# Substitutions in a minibinder against a bacterial redox protein

The target, a bacterial redox protein: MATVTAKYLGDLRVECTHVASGTKLVSDAPVDNNGKGEAFSPTDLCVTALASCAMTIIGIYGKMHNVDVVGTEIEVAKTMSANPRRIGKIEVTFIMPDREYTDKQKTMIERAAHTCPVHLSLHPDVEQVFTFKWAN

The starting minibinder, 73 residues long: GFKDELEELLEEYRNGEIDLDEAFARGFSYYLYYSREIAERSDEEERREALEEVFEEMKAFDDIIEEEYDRLN

Modelled complex:
Amino acid sequence: MATVTAKYLGDLRVECTHVASGTKLVSDAPVDNNGKGEAFSPTDLCVTALASCAMTIIGIYGKMHNVDVVGTEIEVAKTMSANPRRIGKIEVTFIMPDREYTDKQKTMIERAAHTCPVHLSLHPDVEQVFTFKWAN
Amino acid sequence: GFKDELEELLEEYRNGEIDLDEAFARGFSYYLYYSREIAERSDEEERREALEEVFEEMKAFDDIIEEEYDRLN
Repeated sequence: MATVTAKYLGDLRVECTHVASGTKLVSDAPVDNNGKGEAFSPTDLCVTALASCAMTIIGIYGKMHNVDVVGTEIEVAKTMSANPRRIGKIEVTFIMPDREYTDKQKTMIERAAHTCPVHLSLHPDVEQVFTFKWAN
Repeated sequence: GFKDELEELLEEYRNGEIDLDEAFARGFSYYLYYSREIAERSDEEERREALEEVFEEMKAFDDIIEEEYDRLN
């Protein structure tokens, strides 16, 4: 059974359906590849998946250990490499909520982020940088 | 089951077959796998009880991992 189905819509747009839920998304080529730049590019989806995956693990860890991470904001920077054109670096910045966290909580949250399946699945040549901005 | 997988990971770590970061990551990987399998069960009460069980087992595993990180640092 397929996890995802997809349909090419033309104009470098692809509609993807998550089969179990029916949820859809549309990818679009980046402006520098003659796309319209009106949606996530495929490589944007890749770096978004990394950030979302890491945050999900952080959320699970927080729930298990009563550490409130609700309201964390995330910024992601994608840097492309050449020969061949590929993702070279993904910088994920976690802007943690304005709360008091202990040193142990900070350390374990940062470690938990690195356990996420997407982080572990990307080619080792892709540099992944996780940065945490703690209020305290 | 899930508990057995976690116990095996701790044994592999103690035997030097994997490091602590790998044990931590593989523990979460097992948790995600078992949670997804349980979430697809049709019986709501069975699903709820099984999810709570794996949640508590993962929490206990995490406590061991955290204690070991503290010992190494």

The site is helical, with a nonpolar surface formed by target Ile57, Ile60, Met64, Met108, Ala112 and Pro117, alongside the target's polar His65, Lys104, Arg111 and Thr115. The binder meets it with helices 2 and 3. All structures and outcomes here are computed predictions, with no binding measured.

Each candidate is made from the baseline, the best design so far. Target residues are always marked as such; the others are the binder's.

## Ala25 to His, Asp70 to Tyr

What do two new rings do to the starting design?

They are predicted to impair binding. Ala25 in helix 2 rests on target Thr115, and Asp70 in helix 3 forms a salt bridge with target Lys104. The candidate cannot be placed reliably, so crowding and lost charge pairing are only possible explanations. The baseline stays.

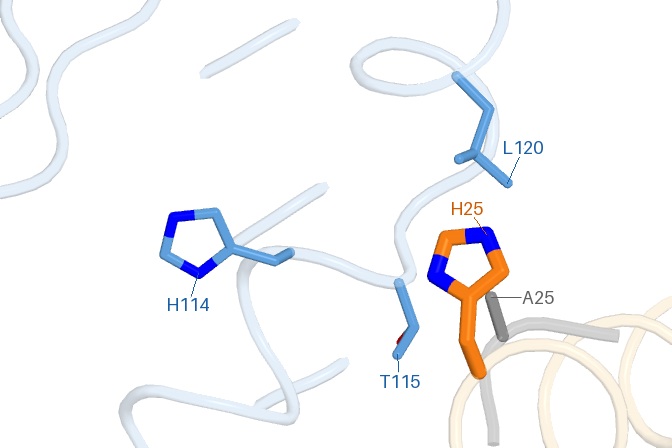
Ala25 to His, with the old side chain in gray, the new in orange, and target His114, Thr115 and Leu120 in blue. Each close-up shows one of several predicted models, with close polar atoms joined by dashes; some don't hold up in repeat predictions, and the text doesn't count them.

## Phe24 to Gly, Phe55 to Tyr, Tyr69 to Asp

How does changing three aromatics play out?

The set is expected to hurt and is dropped. Phe24 and Tyr69 both lie against target Met108 and Arg111, while Phe55 meets target Lys63 and Met64. No dependable arrangement emerges, plausibly because removing two rings strips away much of the packing surface.

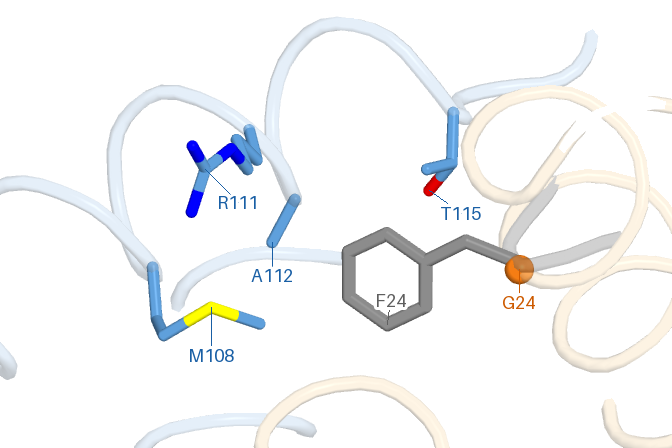
Phe24 to Gly, overlaid on the earlier pose beside target Met108, Arg111, Ala112 and Thr115.

## Asp62 to Thr, Glu66 to Ser

What if hydroxyls replace two acids in helix 3?

This is predicted to improve binding and becomes the baseline. Thr62 keeps the hydrogen bond to target His65. Ser66 still touches target Met108, but gives up glutamate's hydrogen bond to target Tyr61 and salt bridge to target Lys104. Meanwhile Asp21 gains a salt bridge to target Arg111. A smaller residue at 66 may let the helices settle better, though neither substitution is tested alone.

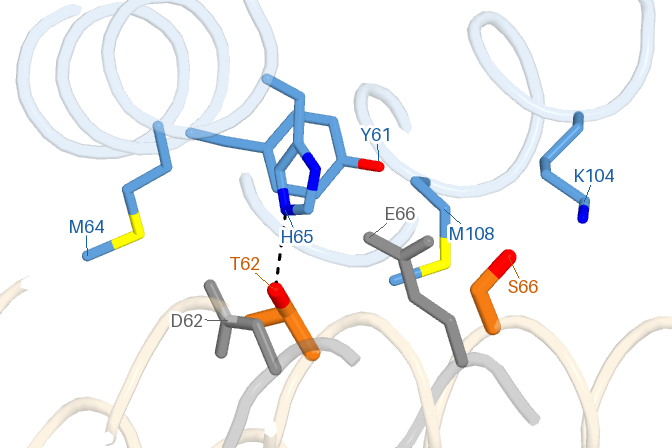
Glu66 to Ser and Asp62 to Thr, near target Tyr61, His65, Lys104 and Met108.

## Ala25 to Thr, Glu49 to Arg, Asp63 to Glu, Asp70 to Glu

How do four somewhat larger side chains fare?

Together they are predicted to be advantageous, and all carry forward. Thr25 keeps target Thr115 and also reaches target Leu120, perhaps through its branched shape. Glu63 meets target His65 more fully. Glu70 touches target Lys104 without the former salt bridge, and Ser66 now touches it too. Position 49 has no steady contact either way. Added packing may explain the gain.

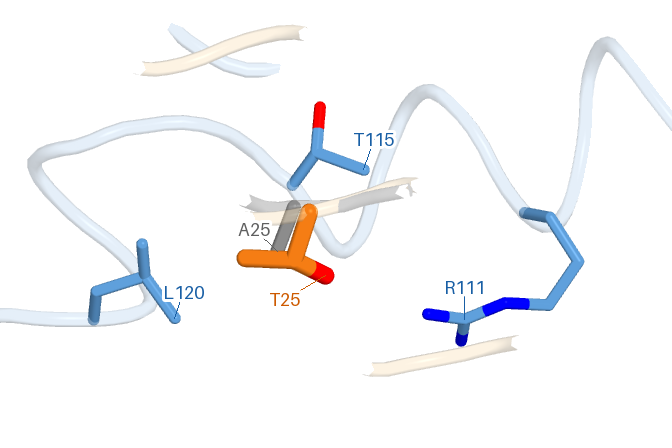
Ala25 to Thr, with target Arg111, Thr115 and Leu120.

## Phe24 to Leu, Arg36 to Gln

What follows from this pair in helix 2?

It is predicted to be harmful, so the baseline holds. Phe24 spans target Met108, Arg111, Ala112 and Thr115, of which leucine retains only the methionine. Ile65 and Tyr69 also lose packing, although Leu20 and Tyr31 gain some. Since position 36 makes no lasting contact, losing the broad ring is the likelier cause.

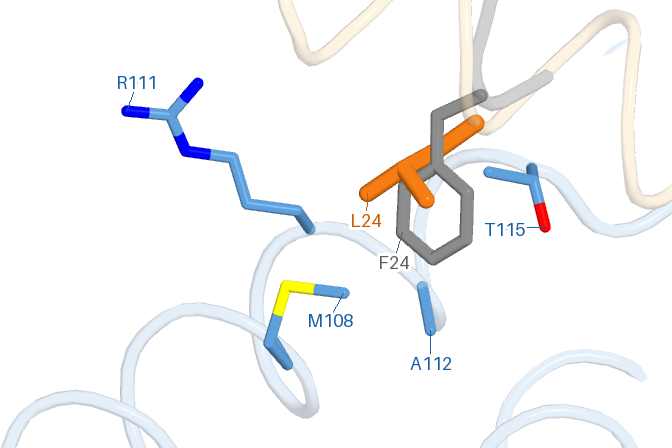
Phe24 to Leu, facing target Met108, Arg111, Ala112 and Thr115.

## Phe28 to Met, Ser66 to Gly, Glu67 to Asp

What comes of trimming these three residues?

The combination is expected to help and is the new baseline. Met28 keeps the ring's contacts with target Ile57 and Thr115 but not target Ile60. Gly66 only grazes target Lys104 and Met108, where serine packed. However, Asp67 gains a salt bridge to that lysine, and Thr62 reaches that methionine. Glycine usually costs helix stability, but here it may let its neighbors approach the target.

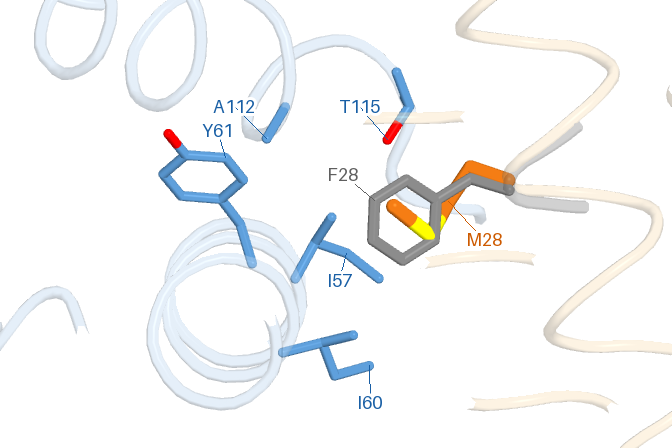
Phe28 to Met, among target Ile57, Ile60 and Thr115.

## Asp21 to Trp, Tyr31 to Leu, Gly66 to Trp, Tyr69 to Leu

How does a more hydrophobic face perform?

It is predicted to be severely damaging and is discarded. Trp21 trades the salt bridge with target Arg111 for contact with target His114. Leu31 loses target Met64, and Leu69 loses target Thr107 and Met108. Trp66 lies against target Lys104, Thr107 and Met108, but Thr62 and Ile65 lose packing and Asp67 its salt bridge. The bulk may be wedging helix 3 away.

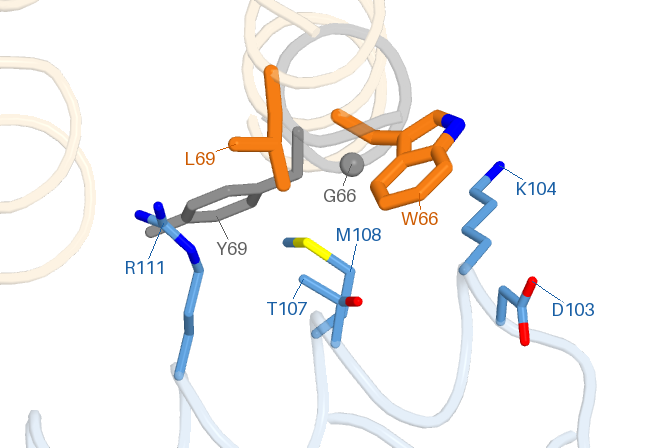
Tyr69 to Leu and Gly66 to Trp, with target Lys104, Thr107, Met108 and Arg111.

## Glu70 to Pro, Asn73 to Thr

What happens when the binder's C-terminal end changes?

The pair is predicted to impair binding and is left behind. Glu70 skims target Lys104, Pro70 skims target Thr107, and loop position 73 has no steady partner. These contacts do not explain the result, though proline may disturb the end of helix 3.

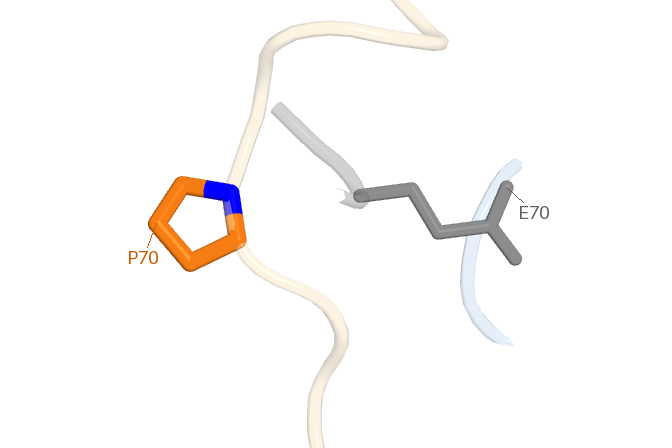
Glu70 to Pro, with the old binder laid onto the new pose and no target residue close enough to draw.

## Asp21 to Trp, Phe55 to Met, Glu63 to Leu, Glu70 to Trp

What if three acids turn nonpolar and a ring becomes a flexible chain?

This is expected to hurt badly, leaving the baseline unchanged. There, Asp21 pairs with target Arg111, Glu63 now pairs with target Lys104, and Phe55 covers target Lys63 and Met64. The candidate has no trustworthy placement, possibly because both salt bridges become impossible.

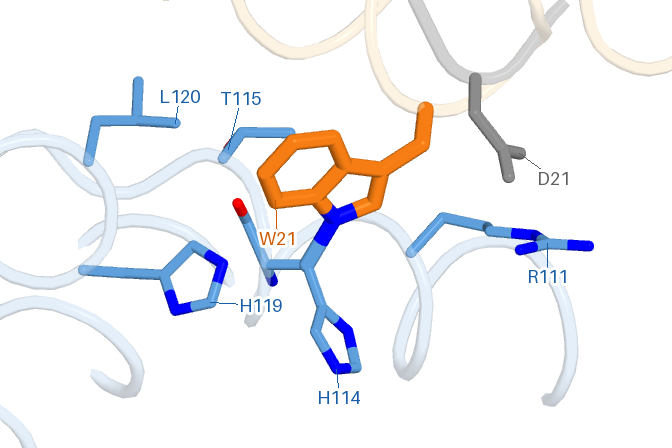
Asp21 to Trp, near target Arg111, His114 and Thr115.

## Asp21 to Glu, Leu32 to Ile, Gly66 to Ser, Glu70 to Trp

Where do three modest swaps and a tryptophan lead?

They are predicted to be very harmful, and none is kept. In the baseline, Leu32 sits against target Ile57 and Pro117, Asp21 pairs with target Arg111, and positions 66 and 70 hardly touch the target. Altered branching, reach or bulk could each matter, but without a reliable complex the cause stays open.

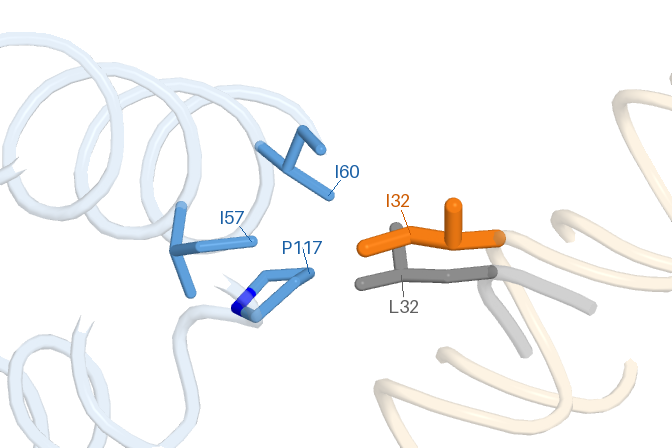
Leu32 to Ile, beside target Ile57, Ile60 and Pro117.

## Tyr31 to Glu, Phe55 to Leu, Lys59 to Gly, Glu63 to Lys

How does the design respond to these shifts in size and charge?

The set is predicted to impair binding greatly and is rejected. Tyr31, Phe55 and Lys59 all gather around target Met64. The candidate's position is uncertain, but it probably uncovers that methionine, while Lys63 replaces the acid facing target Lys104 with a like charge.

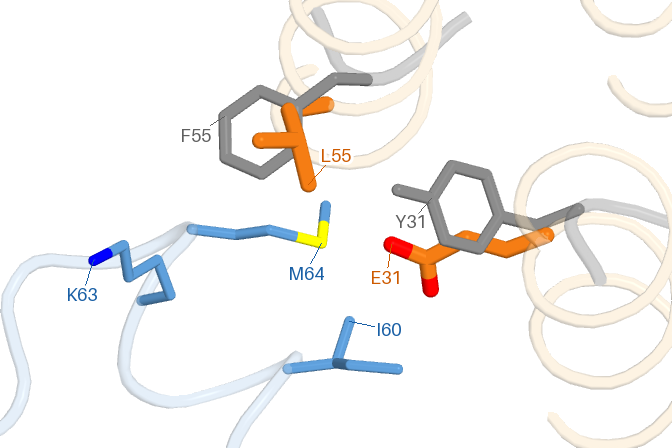
Phe55 to Leu and Tyr31 to Glu, with target Ile60, Lys63 and Met64.

## Glu53 to Arg, Gly66 to Glu, Asp67 to Glu

What do longer charged side chains in helix 3 bring?

They are predicted to be damaging, so the baseline remains. Glu66 gains packing against target Lys104 and Met108, but Thr62 loses that methionine. The salt bridge from position 67 disappears as Glu70 gains one to target Lys104. Position 53 stays out of steady contact. Filling position 66 again seems to cost its neighbors.

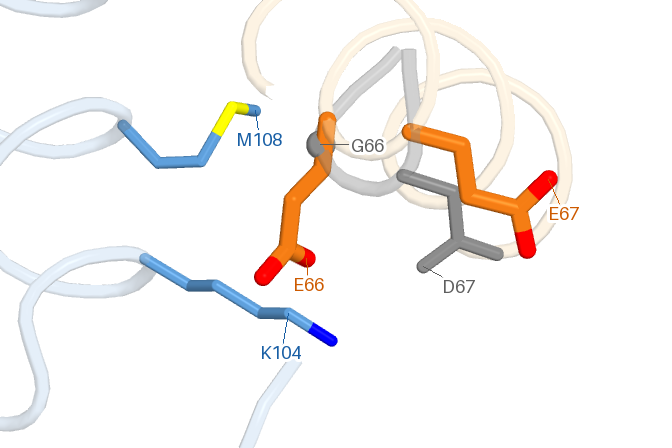
Gly66 to Glu and Asp67 to Glu, beside target Lys104 and Met108.

## Thr62 to Gln, Glu63 to Tyr, Ile65 to Met, Tyr69 to Thr

What is the effect of reshaping this stretch of helix 3?

It is expected to hurt considerably and is not adopted. Gln62 preserves the hydrogen bond to target His65, and Thr69 makes one to target Arg111. Yet positions 62, 65 and 69 all lose or loosen contact with target Met108. Tyr63 touches target His65 instead of pairing with target Lys104, and Thr25 leaves target Thr115. Hydrogen bonding apparently cannot offset these losses.

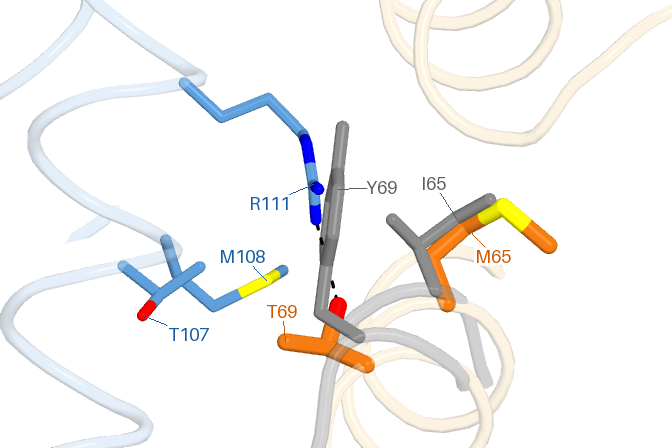
Tyr69 to Thr and Ile65 to Met, with target Thr107, Met108 and Arg111.

## Asp21 to Pro, Tyr31 to Phe, Asp67 to Gly

How does the binder fare without two carboxylates and a hydroxyl?

The change is predicted to be highly damaging and is set aside. It removes salt-bridge partners of target Arg111 and Lys104 and alters the ring beside target Met64. No convincing complex results. Proline and glycine may also weaken the helices, so the hydroxyl's role is unresolved.

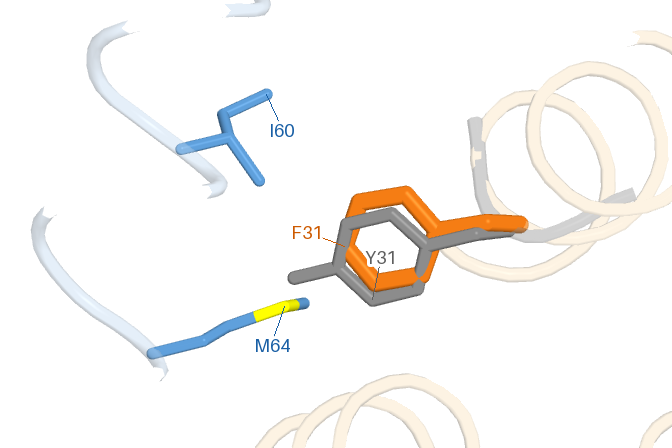
Tyr31 to Phe, overlaid on the earlier pose near target Ile60 and Met64.

## Leu32 to Asn, Glu63 to Asp, Gly66 to Ala

What do an amide, a shorter acid and an added methyl do?

They are predicted to be harmful, and the baseline stands. Polar Asn32 only brushes target Ile57 and Pro117, nonpolar partners that presumably suit leucine better. Asp63 loses the salt bridge to target Lys104. Glu70 picks one up and Ala66 meets target Lys104 and Met108, seemingly without making up the difference.

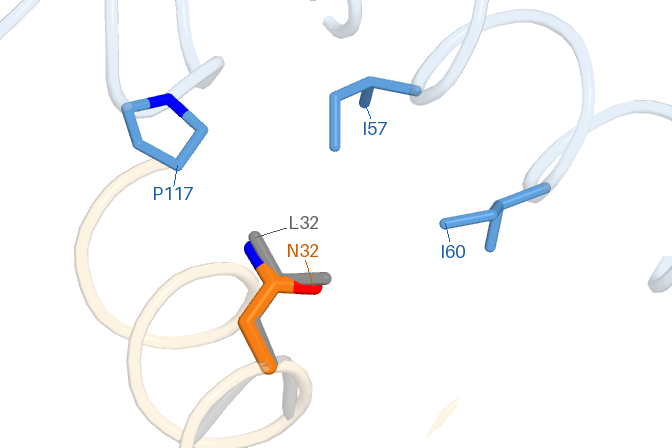
Leu32 to Asn, with target Ile57, Ile60 and Pro117.

## Ser29 to Val, Lys59 to His, Asn73 to Asp

How do these scattered substitutions turn out?

They are expected to hurt and are not retained. Val29, like serine, scarcely reaches target Leu120, and position 73 remains unengaged. His59 keeps target Met64 and adds target His65, to which Glu63 gains a hydrogen bond. The contacts offer no clear explanation, although valine is a mediocre helix former.

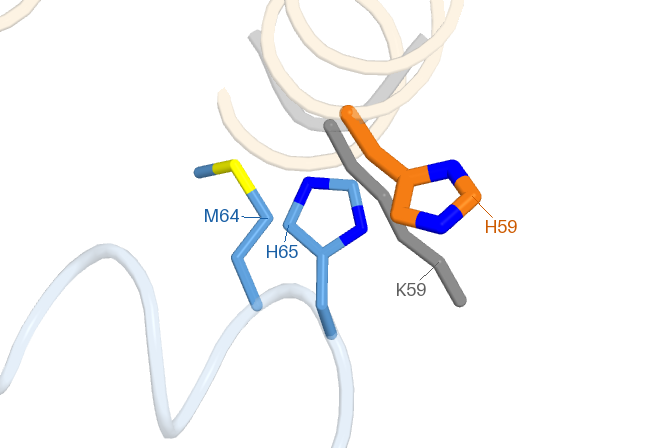
Lys59 to His, next to target Met64 and His65.

## The resulting design

The best design, predicted to bind far better than the start, carries Ala25 to Thr, Phe28 to Met, Glu49 to Arg, Asp62 to Thr, Asp63 to Glu, Glu66 to Gly, Glu67 to Asp and Asp70 to Glu.

Its sequence: GFKDELEELLEEYRNGEIDLDEAFTRGMSYYLYYSREIAERSDEEERRRALEEVFEEMKAFTEIIGDEYERLN

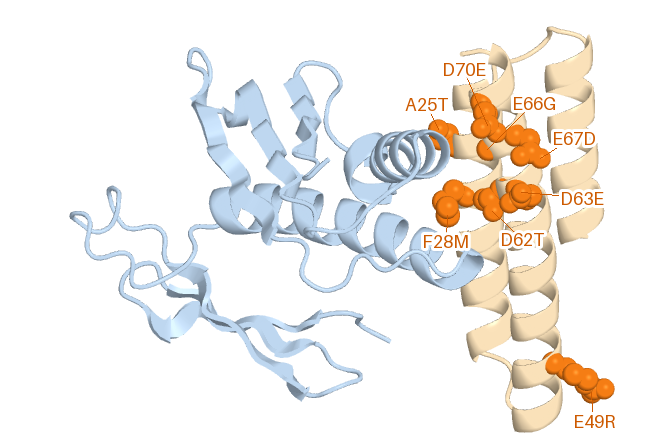
The final complex, with the target pale blue, the binder pale orange, and side chains that differ from the start as orange spheres.

## What this target wants

The predictions favor broad nonpolar packing. In helix 2, that means an aromatic Phe24 across target Met108, Arg111, Ala112 and Thr115, a compact Thr25 by target Leu120, and hydrophobic Met28 and Leu32 on target Ile57. Tyr31, Phe55, Met58 and Lys59 surround target Met64. Thr62, Ile65 and the ring of Tyr69 cover target Met108, with Thr62 also hydrogen bonding to target His65.

They also favor acids beside this packing, with Asp21 facing target Arg111 and Glu63 and Asp67 facing target Lys104, and a minimal residue, glycine, at 66.

Because the substitutions come in groups, each individual preference is an inference. On that footing, the predictions argue against shrinking the rings at 24, 31, 55 and 69, making 32 polar, removing the paired acids, putting proline in the helices, or enlarging 66 at its neighbors' expense.